The target is a glutaredoxin family protein from Psychrobacter: MHNDNNIEVLRARVIAASPNLNTTENSNQWWLLGTSGCHLCDIAEQIITQFQAVQPISYQYVDIADFDETLMMEFATTIPVILTPSKRLDYPFSVMDLQQLLAHN

The starting binder is a nanobody, numbered sequentially along its chain: QVQLVESGGGLVQAGGSLRLSCAASGYTGSINIMGWYRQAPGKERELVAGILVGVGKSYYADSVKGRFTISRDNAKNTVYLQMNSLKPEDTAVYYCAALDNGYVRKDYWGQGTQVTVSS

Computed backbone of the complex, before any changes:
């Protein structure tokens, strides 16, 4: 997992790049970064949905195609990516990895 | 399972233009990115340009912005790199690359095509 200070800056850049992203009501919300045509991104959504059946988390799908070019390039080859308020988790991940992510958030 | 074939490299004088082509064949349905990298002698391979296949959005290394244009012909699974205002520092082997993001992330690379820009 990445350093917490780096994640705070990264989330601020994502907020600036994503006009539809609501951050005021869901400060603990997870973001799933992906894009259309990314089949692994669909698999990641399925894994999160499985996790939601047993843990009350919420997430937003964030399309990296909405980002400015520089930020998009940082994720283009690593999506799907989960960003929490403090952690980054790159695919591959399992439901157990999401449990650890939640426990140490 | 994906094969990439580049063409269009060669020798050109500074200020000139070249157009590279990359045709993808095989099982291409889950390719998420196609793009171009280059490697000059003694240097690391570096990104030149890429395109997100699903949405069609392109991106470029700072060193080539305004001079190079990537484009894609969806019907032929072919990407192009139009290189204008070439400089000697653009001299490199240019590689086509494809990222398959289906069930396991996997990179595919062409064999490369030499571009030489003389002063």
């Amino acid at each position: 997992m990445h350093n917490d200070n780096n994640i705070e800056v990264l989330r601020a850049r994502v907020i600036a790049a994503s006009p539809n992203l609501n951050t005021t009501e869901n400060s603990n919300q997870w973001w799933l970064l992906g894009t259309s045509g990314c089949h692994l991104c669909d698999i990641a959504e399925q894994i999160i949905t499985q996790f939601q059946a047993v843990q009350p988390i919420s997430y937003q799908y964030v399309d990296i195609a909405d980002f400015d070019e520089t930020l998009m390039m940082e994720f283009a080859t690593t999506i799907p990516v989960i960003l929490t308020p403090s952690k980054r988790l790159d695919y591959p991940f399992s439901v157990m990895d999401l449990q650890q992510l939640l426990a140490h958030n | 399972q994906v094969q990439l074939v580049e063409s269009g490299g060669g020798l050109v004088q500074a200020g000139g233009s070249l157009r590279l082509s990359c045709a993808a064949s095989g099982y291409t349905g889950s390719i998420n990115i196609m793009g171009w990298y280059r490697q000059a002698p003694g240097k690391e391979r570096e990104l030149v340009a890429g395109i997100l296949v699903g949405v069609g959005k392109s991106y470029y290394a700072d060193s080539v912005k305004g001079r190079f244009t990537i484009s894609r012909d969806n019907a032929k699974n072919t990407v192009y790199l139009q290189m204008n205002s070439l400089k000697p520092e653009d001299t490199a082997v240019y590689y086509c690359a494809a990222l398959d993001n289906g069930y396991v992330r996997k990179d595919y690379w062409g064999q490369g095509t030499q571009v030489t820009v003389s002063s």

The site includes the target's T35–C38 loop and adjoining helical residues H39, L40 and I43, a helical patch (I64, A65, E69, M72, M73, A76), and loop residues T77–I79 and Y91. All structures and outcomes here are computed, and none comes from an assay. Each variant is made from and compared with the reference, the best design so far, initially the starting binder.

Q: In which direction does N32L+I33V push predicted binding?

A: Nowhere; it stays about level, and neither edit is kept. In CDR1, leucine retains N32's contact with the target's C38 and adds I79, while the shorter valine keeps the target's A76 but loses T77. The gain and loss may offset each other.

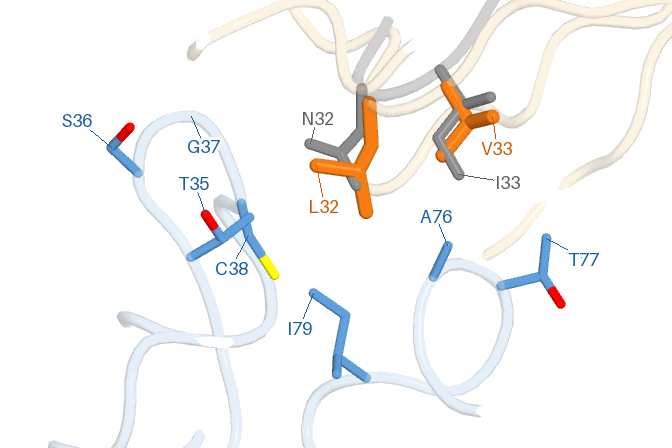
N32L+I33V near the target's C38, A76, T77 and I79, with old side chains gray, new ones orange and target residues blue. The close-ups each come from a single predicted structure, whose polar contacts are dashed; a bond that most other predictions lack is treated as absent in the text.

Q: What does L99I do to the modelled interaction?

A: It loosens it. Either side chain at this CDR3 position rests against the target's T77, but binder R105 loses its hydrogen bond to the target's Y91 backbone. Isoleucine branches closer to the backbone, which may disturb the loop.

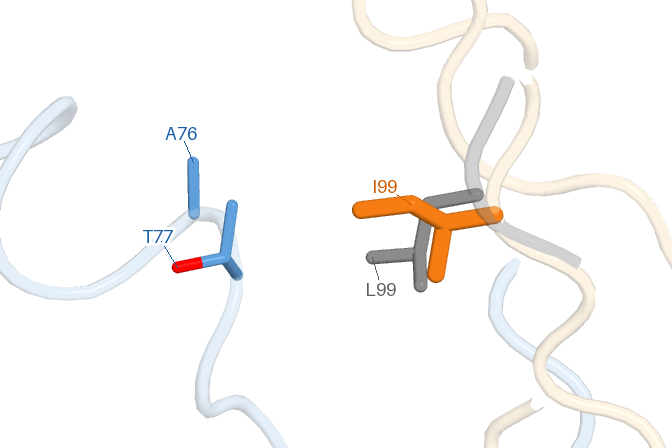
L99I beside the target's A76 and T77.

Q: Is V104G a predicted downgrade?

A: Yes, a large one, with no reliable placement on the target. V104, in CDR3, only grazes the target's L40, so contacts do not explain this. Glycine may make the loop too flexible.

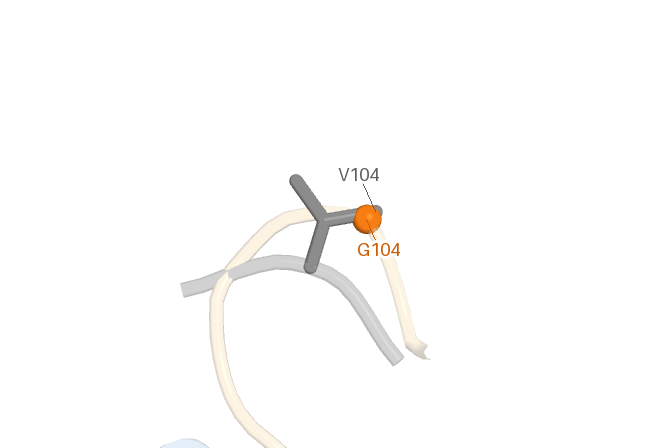
V104G, with no target residue close enough to draw.

Q: Does S58D+R105K increase predicted binding, decrease it or leave it unchanged?

A: It decreases it. In CDR3, R105 hydrogen-bonds to the target's backbone at T78, I79 and Y91; lysine gains T77 and a contact with L40 but loses Y91. Position 58 in CDR2 stays peripheral, though aspartate puts negative charge near the target's E69. Either edit could be responsible.

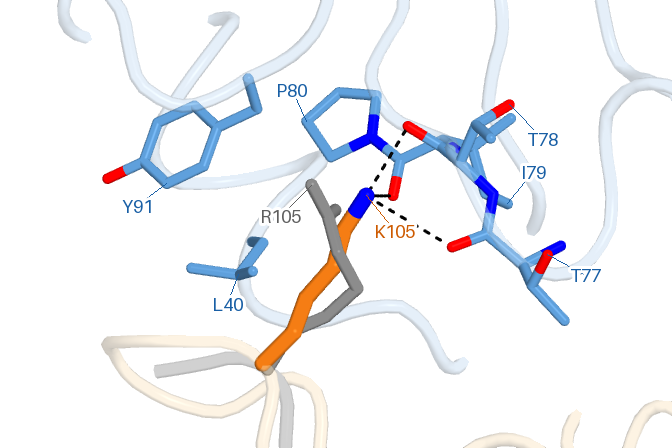
R105K among the target's L40, T77, T78, I79 and Y91.

Q: Which way does N32Y+K57N+N101Y+R105S move predicted binding?

A: Sharply downward, leaving no trustworthy docked structure. In the reference, K57 in CDR2 hydrogen-bonds to the target's backbone at A65 and F67, while N101 in CDR3 does so at H39, L40 and I79. Shortening K57 and R105 and adding bulky rings could disrupt several anchors together.

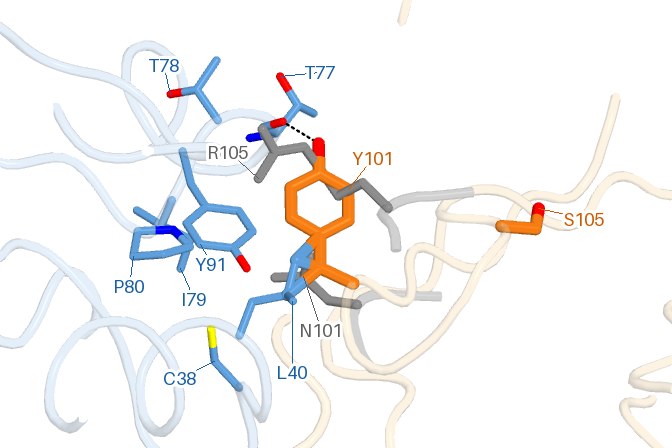
N101Y+R105S near the target's C38, L40, T78, I79 and Y91.

Q: How does N32A+I33T+L52F+N101Y affect the modelled interaction?

A: It loosens it greatly, and the binder's position becomes uncertain. The edits shrink the CDR1 side chains facing the target's C38, A76 and T77, and enlarge L52, which meets the target's M72 from CDR2. N101Y recurs, making it a suspect, but it is never tested alone.

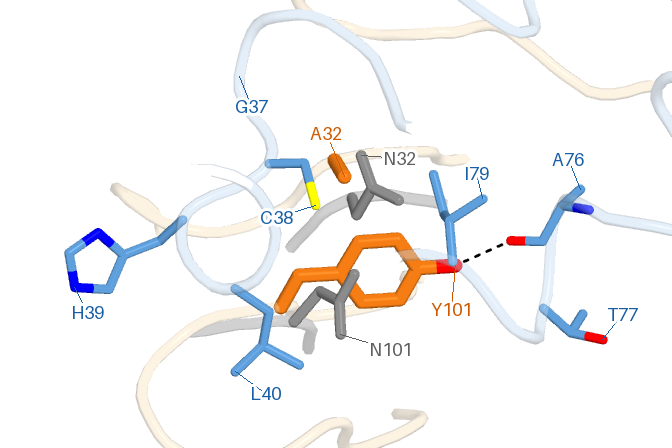
N101Y+N32A near the target's C38, H39, L40 and I79.

Q: Should N32M+L99T count as a downgrade in the predictions?

A: Yes. Methionine reaches the target's C38 and I79, as leucine did, but threonine gives up L99's steady contact with the target's T77. Binder R105 again loses its bond to the target's Y91, echoing L99I and suggesting that position 99 is the costlier edit.

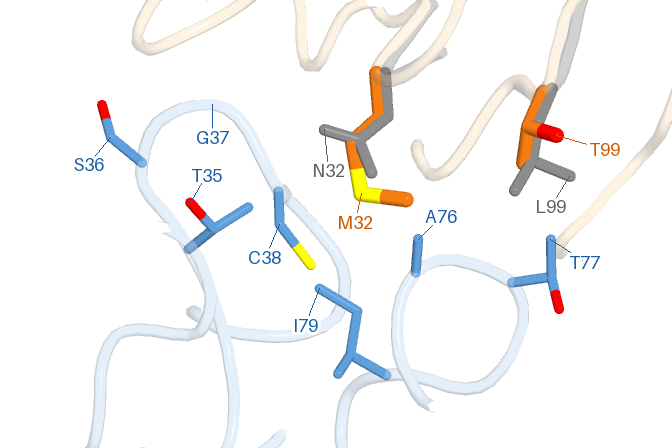
N32M+L99T near the target's C38, T77 and I79.

Q: Is predicted binding increased, decreased or unchanged by I33V+G54E+Y59E+Y103V?

A: Greatly decreased, with no dependable binding arrangement. Y59, in CDR2, normally lies across the target's E69, M72, M73 and A76. Glutamate would replace that broad ring with a charge likely to repel E69. Y103V also shortens a CDR3 side chain touching the target's I43, and the causes cannot be separated.

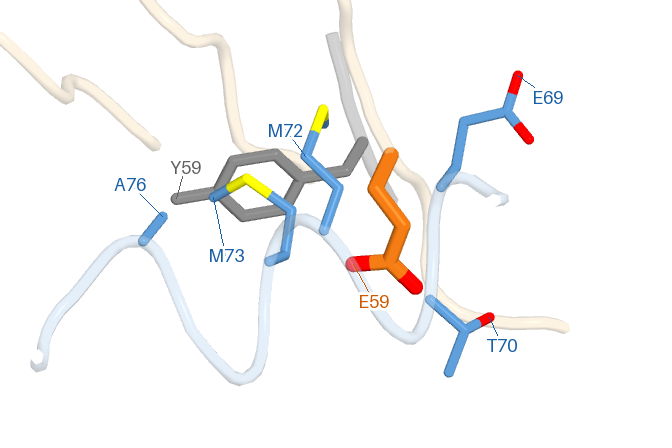
Y59E facing the target's E69, M72, M73 and A76.

Q: In which direction does I33N+G54Y push predicted binding?

A: Upward, and this becomes the reference. Asparagine trades I33's contacts with the target's A76 and T77 for a hydrogen bond to the A76 backbone. In CDR2, tyrosine covers the target's S36 and G37, where glycine merely brushed S36. That added surface may help, though neither edit is isolated. The gain comes despite binder K57 and Y60 losing hydrogen bonds to the target's F67 and E69, respectively.

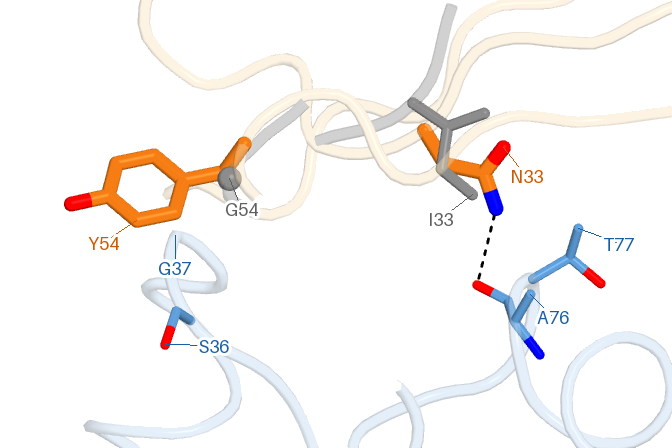
I33N+G54Y beside the target's S36, G37, A76 and T77.

Q: What does L52Q+Y59H do to the modelled interaction?

A: It loosens it severely, and no convincing complex forms. L52 now touches the target's I64 as well as M72, next to the surface under Y59. Making both binder residues more polar probably suits this hydrophobic patch poorly.

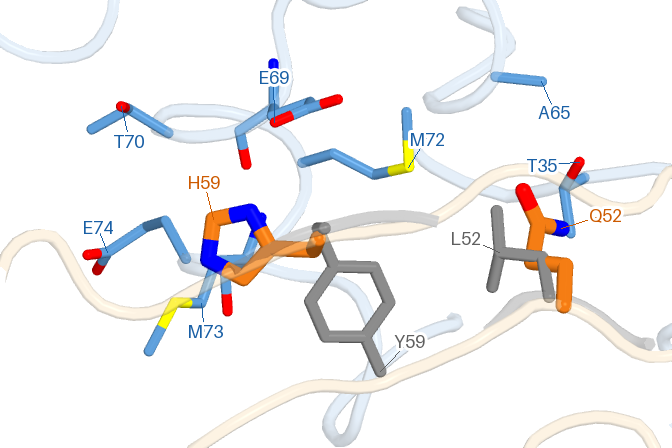
L52Q+Y59H overlaid on the reference pose, near the target's A65, E69, M72 and M73.

Q: Would L52D+Y54E be a predicted downgrade?

A: Yes, a steep one, with the binder no longer reliably placed. Aspartate would put charge against the target's I64 and M72, and glutamate would replace the ring over its S36 and G37. Burying acids without positive partners is generally costly.

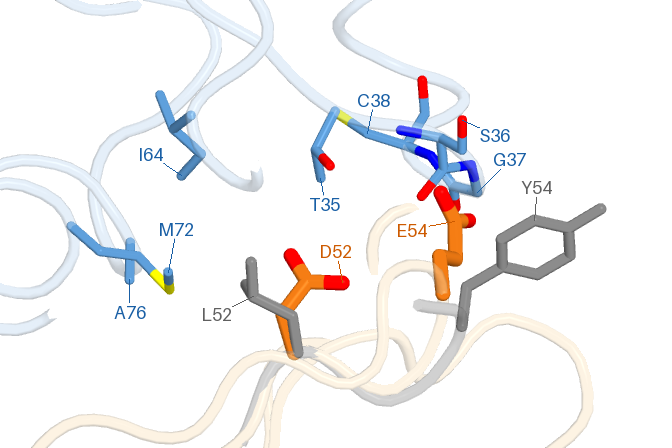
L52D+Y54E overlaid on the reference pose, near the target's S36, G37, I64 and M72.

Q: Does K57R raise predicted binding, lower it or leave it unchanged?

A: It leaves it essentially unchanged and is not kept. Arginine preserves lysine's hydrogen bond to the target's A65 backbone and its contact with M72, adding a bond to F67 and closer contact with A65. Either long, positive side chain appears adequate.

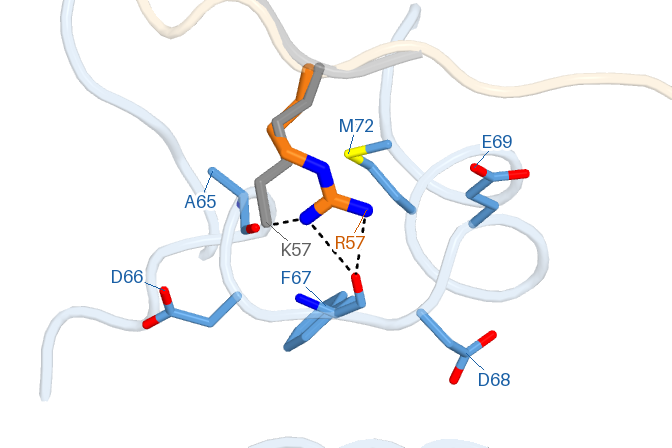
K57R beside the target's A65, F67 and M72.

Q: Which way does N32L+Y54A+Y103R+R105H move predicted binding?

A: Upward, and all these edits enter the reference. Leucine adds the target's I79 to C38, while alanine retains S36 but releases G37. Histidine nestles against the target's L40 and T78, keeping arginine's backbone hydrogen bond to I79 while losing those to T78 and Y91. Position 103 remains marginal, and binder S30 gains contact with the target's H39. A better fit around L40 and I79 may outweigh the lost bonds, but no single edit can take the credit.

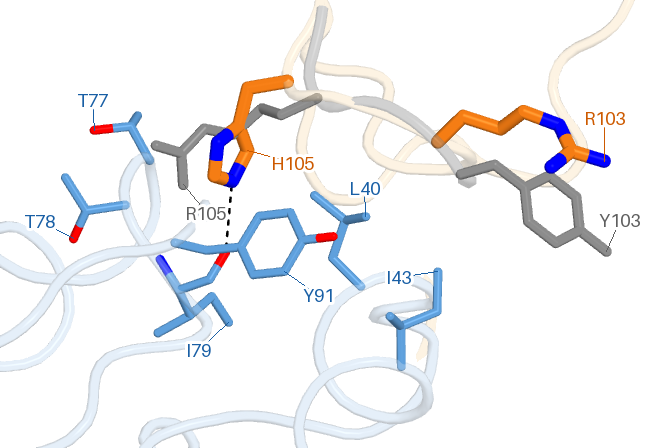
R105H+Y103R near the target's L40, I43, T78, I79 and Y91.

Q: How does G102R+H105V affect the modelled interaction?

A: It loosens it greatly. Arginine reaches the target's H39, which G102 in CDR3 only skimmed, but valine keeps none of histidine's steady contacts. Binder N101 also loses its backbone pairing with the target's L40, and S30 and A54 lose their target contacts, suggesting a wider shift.

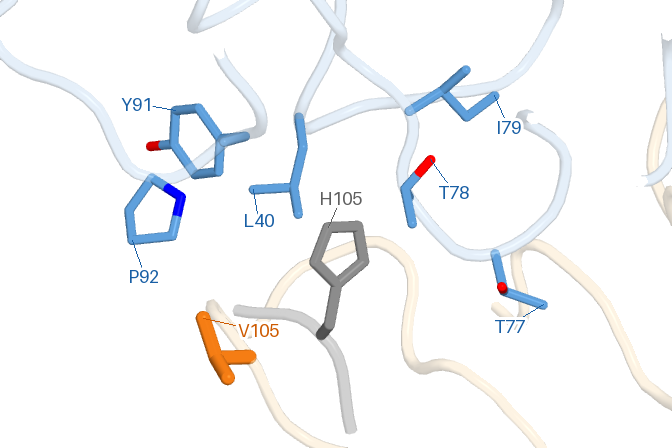
H105V near the target's L40, T78 and I79.

Q: On the current reference, is K57R a predicted downgrade?

A: No, essentially a lateral move, so lysine stays. Arginine again adds a hydrogen bond to the target's F67 backbone, and the backbone of binder framework residue Y60 regains its bond to the target's E69. Extra hydrogen bonds evidently need not improve a prediction.

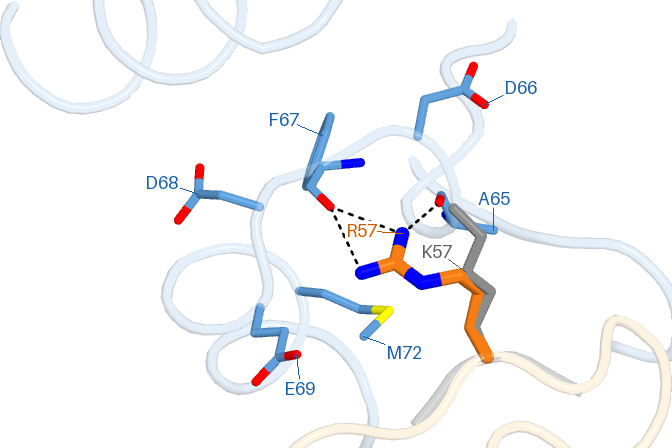
K57R near the target's A65, F67, E69 and M72.

Q: Is predicted binding increased, decreased or unchanged by N33S+Y59S?

A: Greatly decreased, with no well-defined docking position. Serine may be too short to reproduce N33's hydrogen bond to the target's A76, and it cannot cover M72 and M73 as Y59 does. Losing the ring is a plausible cause, given the earlier variants at 59.

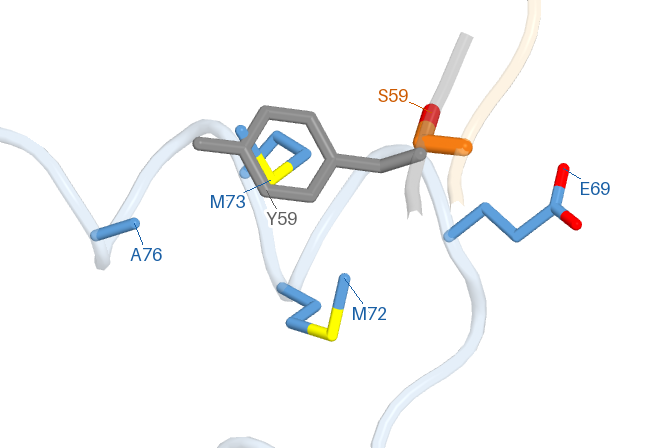
Y59S facing the target's E69, M72, M73 and A76.

Q: In which direction does N33V push predicted binding?

A: Upward, and valine joins the reference. It exchanges the hydrogen bond to the target's A76 backbone for nonpolar contact with that residue, and binder Y60 recovers its bond to the target's E69. This edit stands alone, so valine is favored over asparagine in this setting, perhaps because it fits against alanine without burying a polar group.

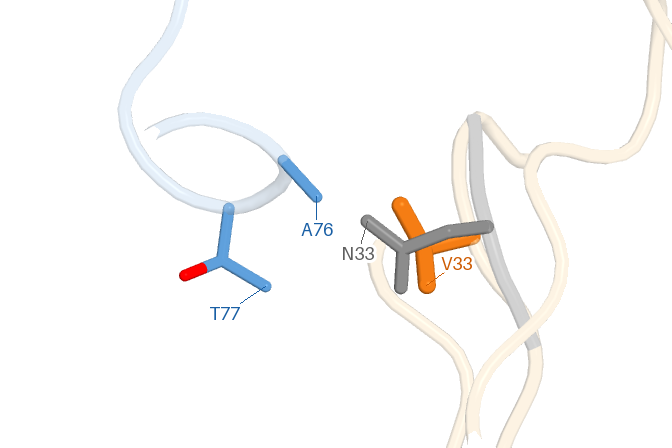
N33V beside the target's A76 and T77.

Q: What does G102S+H105M do to the modelled interaction?

A: It loosens it. Serine, like glycine, scarcely reaches the target's H39, L40 and I43. Methionine preserves histidine's contacts with the target's L40 and T78 but cannot donate its hydrogen bond to I79. That loss may matter, as may replacing a flexible glycine.

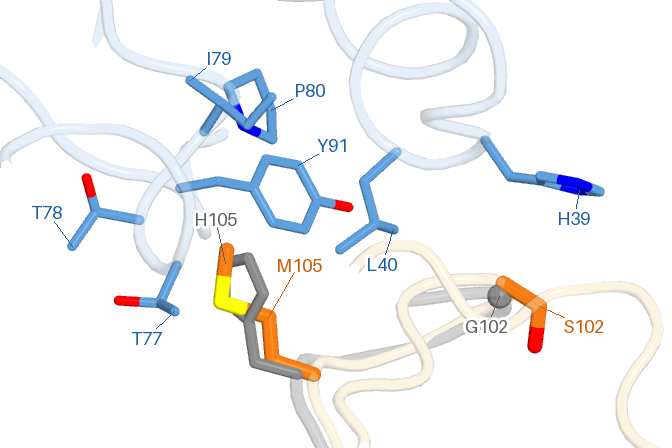
H105M+G102S near the target's H39, L40, T78 and I79.

Q: Should L32H+V55L+Y59F+L99S count as a predicted downgrade?

A: Yes, so none is kept. Histidine stays against the target's I79 and bonds to its A76 backbone but leaves C38. In CDR2, V55L switches from the target's A65 to S36, while phenylalanine retains all of Y59's partners. Serine nearly loses the target's T77, in line with earlier setbacks at 99, though the blame may be shared.

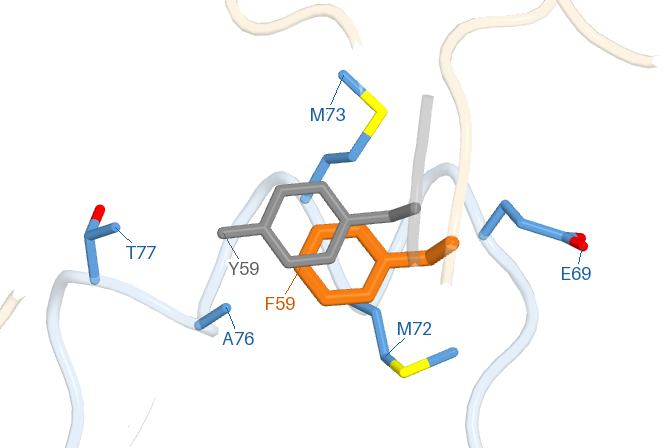
Y59F against the target's E69, M72, M73 and A76.

The best design is the reference established by N33V, which differs from the start by N32L+I33V+G54A+Y103R+R105H. It is predicted to bind far better than the starting nanobody, with a confidently modelled interface.

Its sequence is: QVQLVESGGGLVQAGGSLRLSCAASGYTGSILVMGWYRQAPGKERELVAGILVAVGKSYYADSVKGRFTISRDNAKNTVYLQMNSLKPEDTAVYYCAALDNGRVHKDYWGQGTQVTVSS

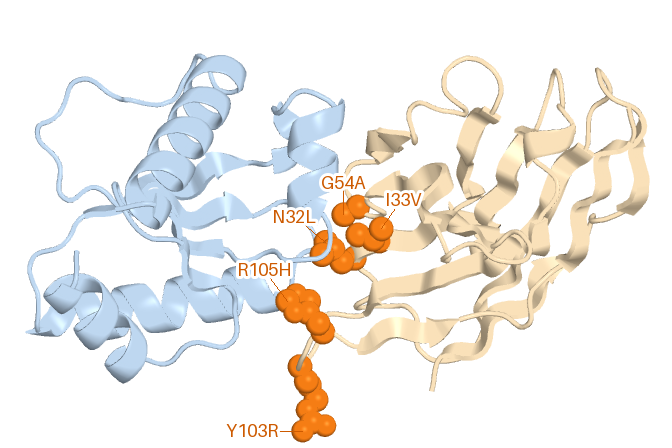
The final complex, with the target pale blue, the binder pale orange and side chains that differ from the start as orange spheres.

The predictions favor hydrophobic cover for the target's helical patch: binder L52 against I64 and M72, V55 against A65, framework L47 against M73, and an aromatic ring at 59 across E69, M72, M73 and A76. At the rim, lysine or arginine at 57 bonds to the target's backbone, while framework K65 forms a salt bridge with the target's E69. In CDR1, valine at 33 suits the target's A76 and leucine at 32 spans C38 and I79, although that pair brings no clear gain on the starting binder.

In CDR3, the favored arrangement has L99 against the target's T77, N101 bonding to the backbone of H39 and L40, and H105 combining contact with L40 and T78 with a hydrogen bond to I79. Position 103 appears to contribute little directly, and position 54 accommodates tyrosine or alanine.

The clearest edits to avoid are isoleucine at 99 and glycine at 104, each predicted to weaken binding on its own. Combined edits also argue against polar residues at 52, small or polar replacements for Y59, glutamate at 54, tyrosine at 101, replacing G102, and side chains at 105 that lose the hydrogen bond to the target's I79.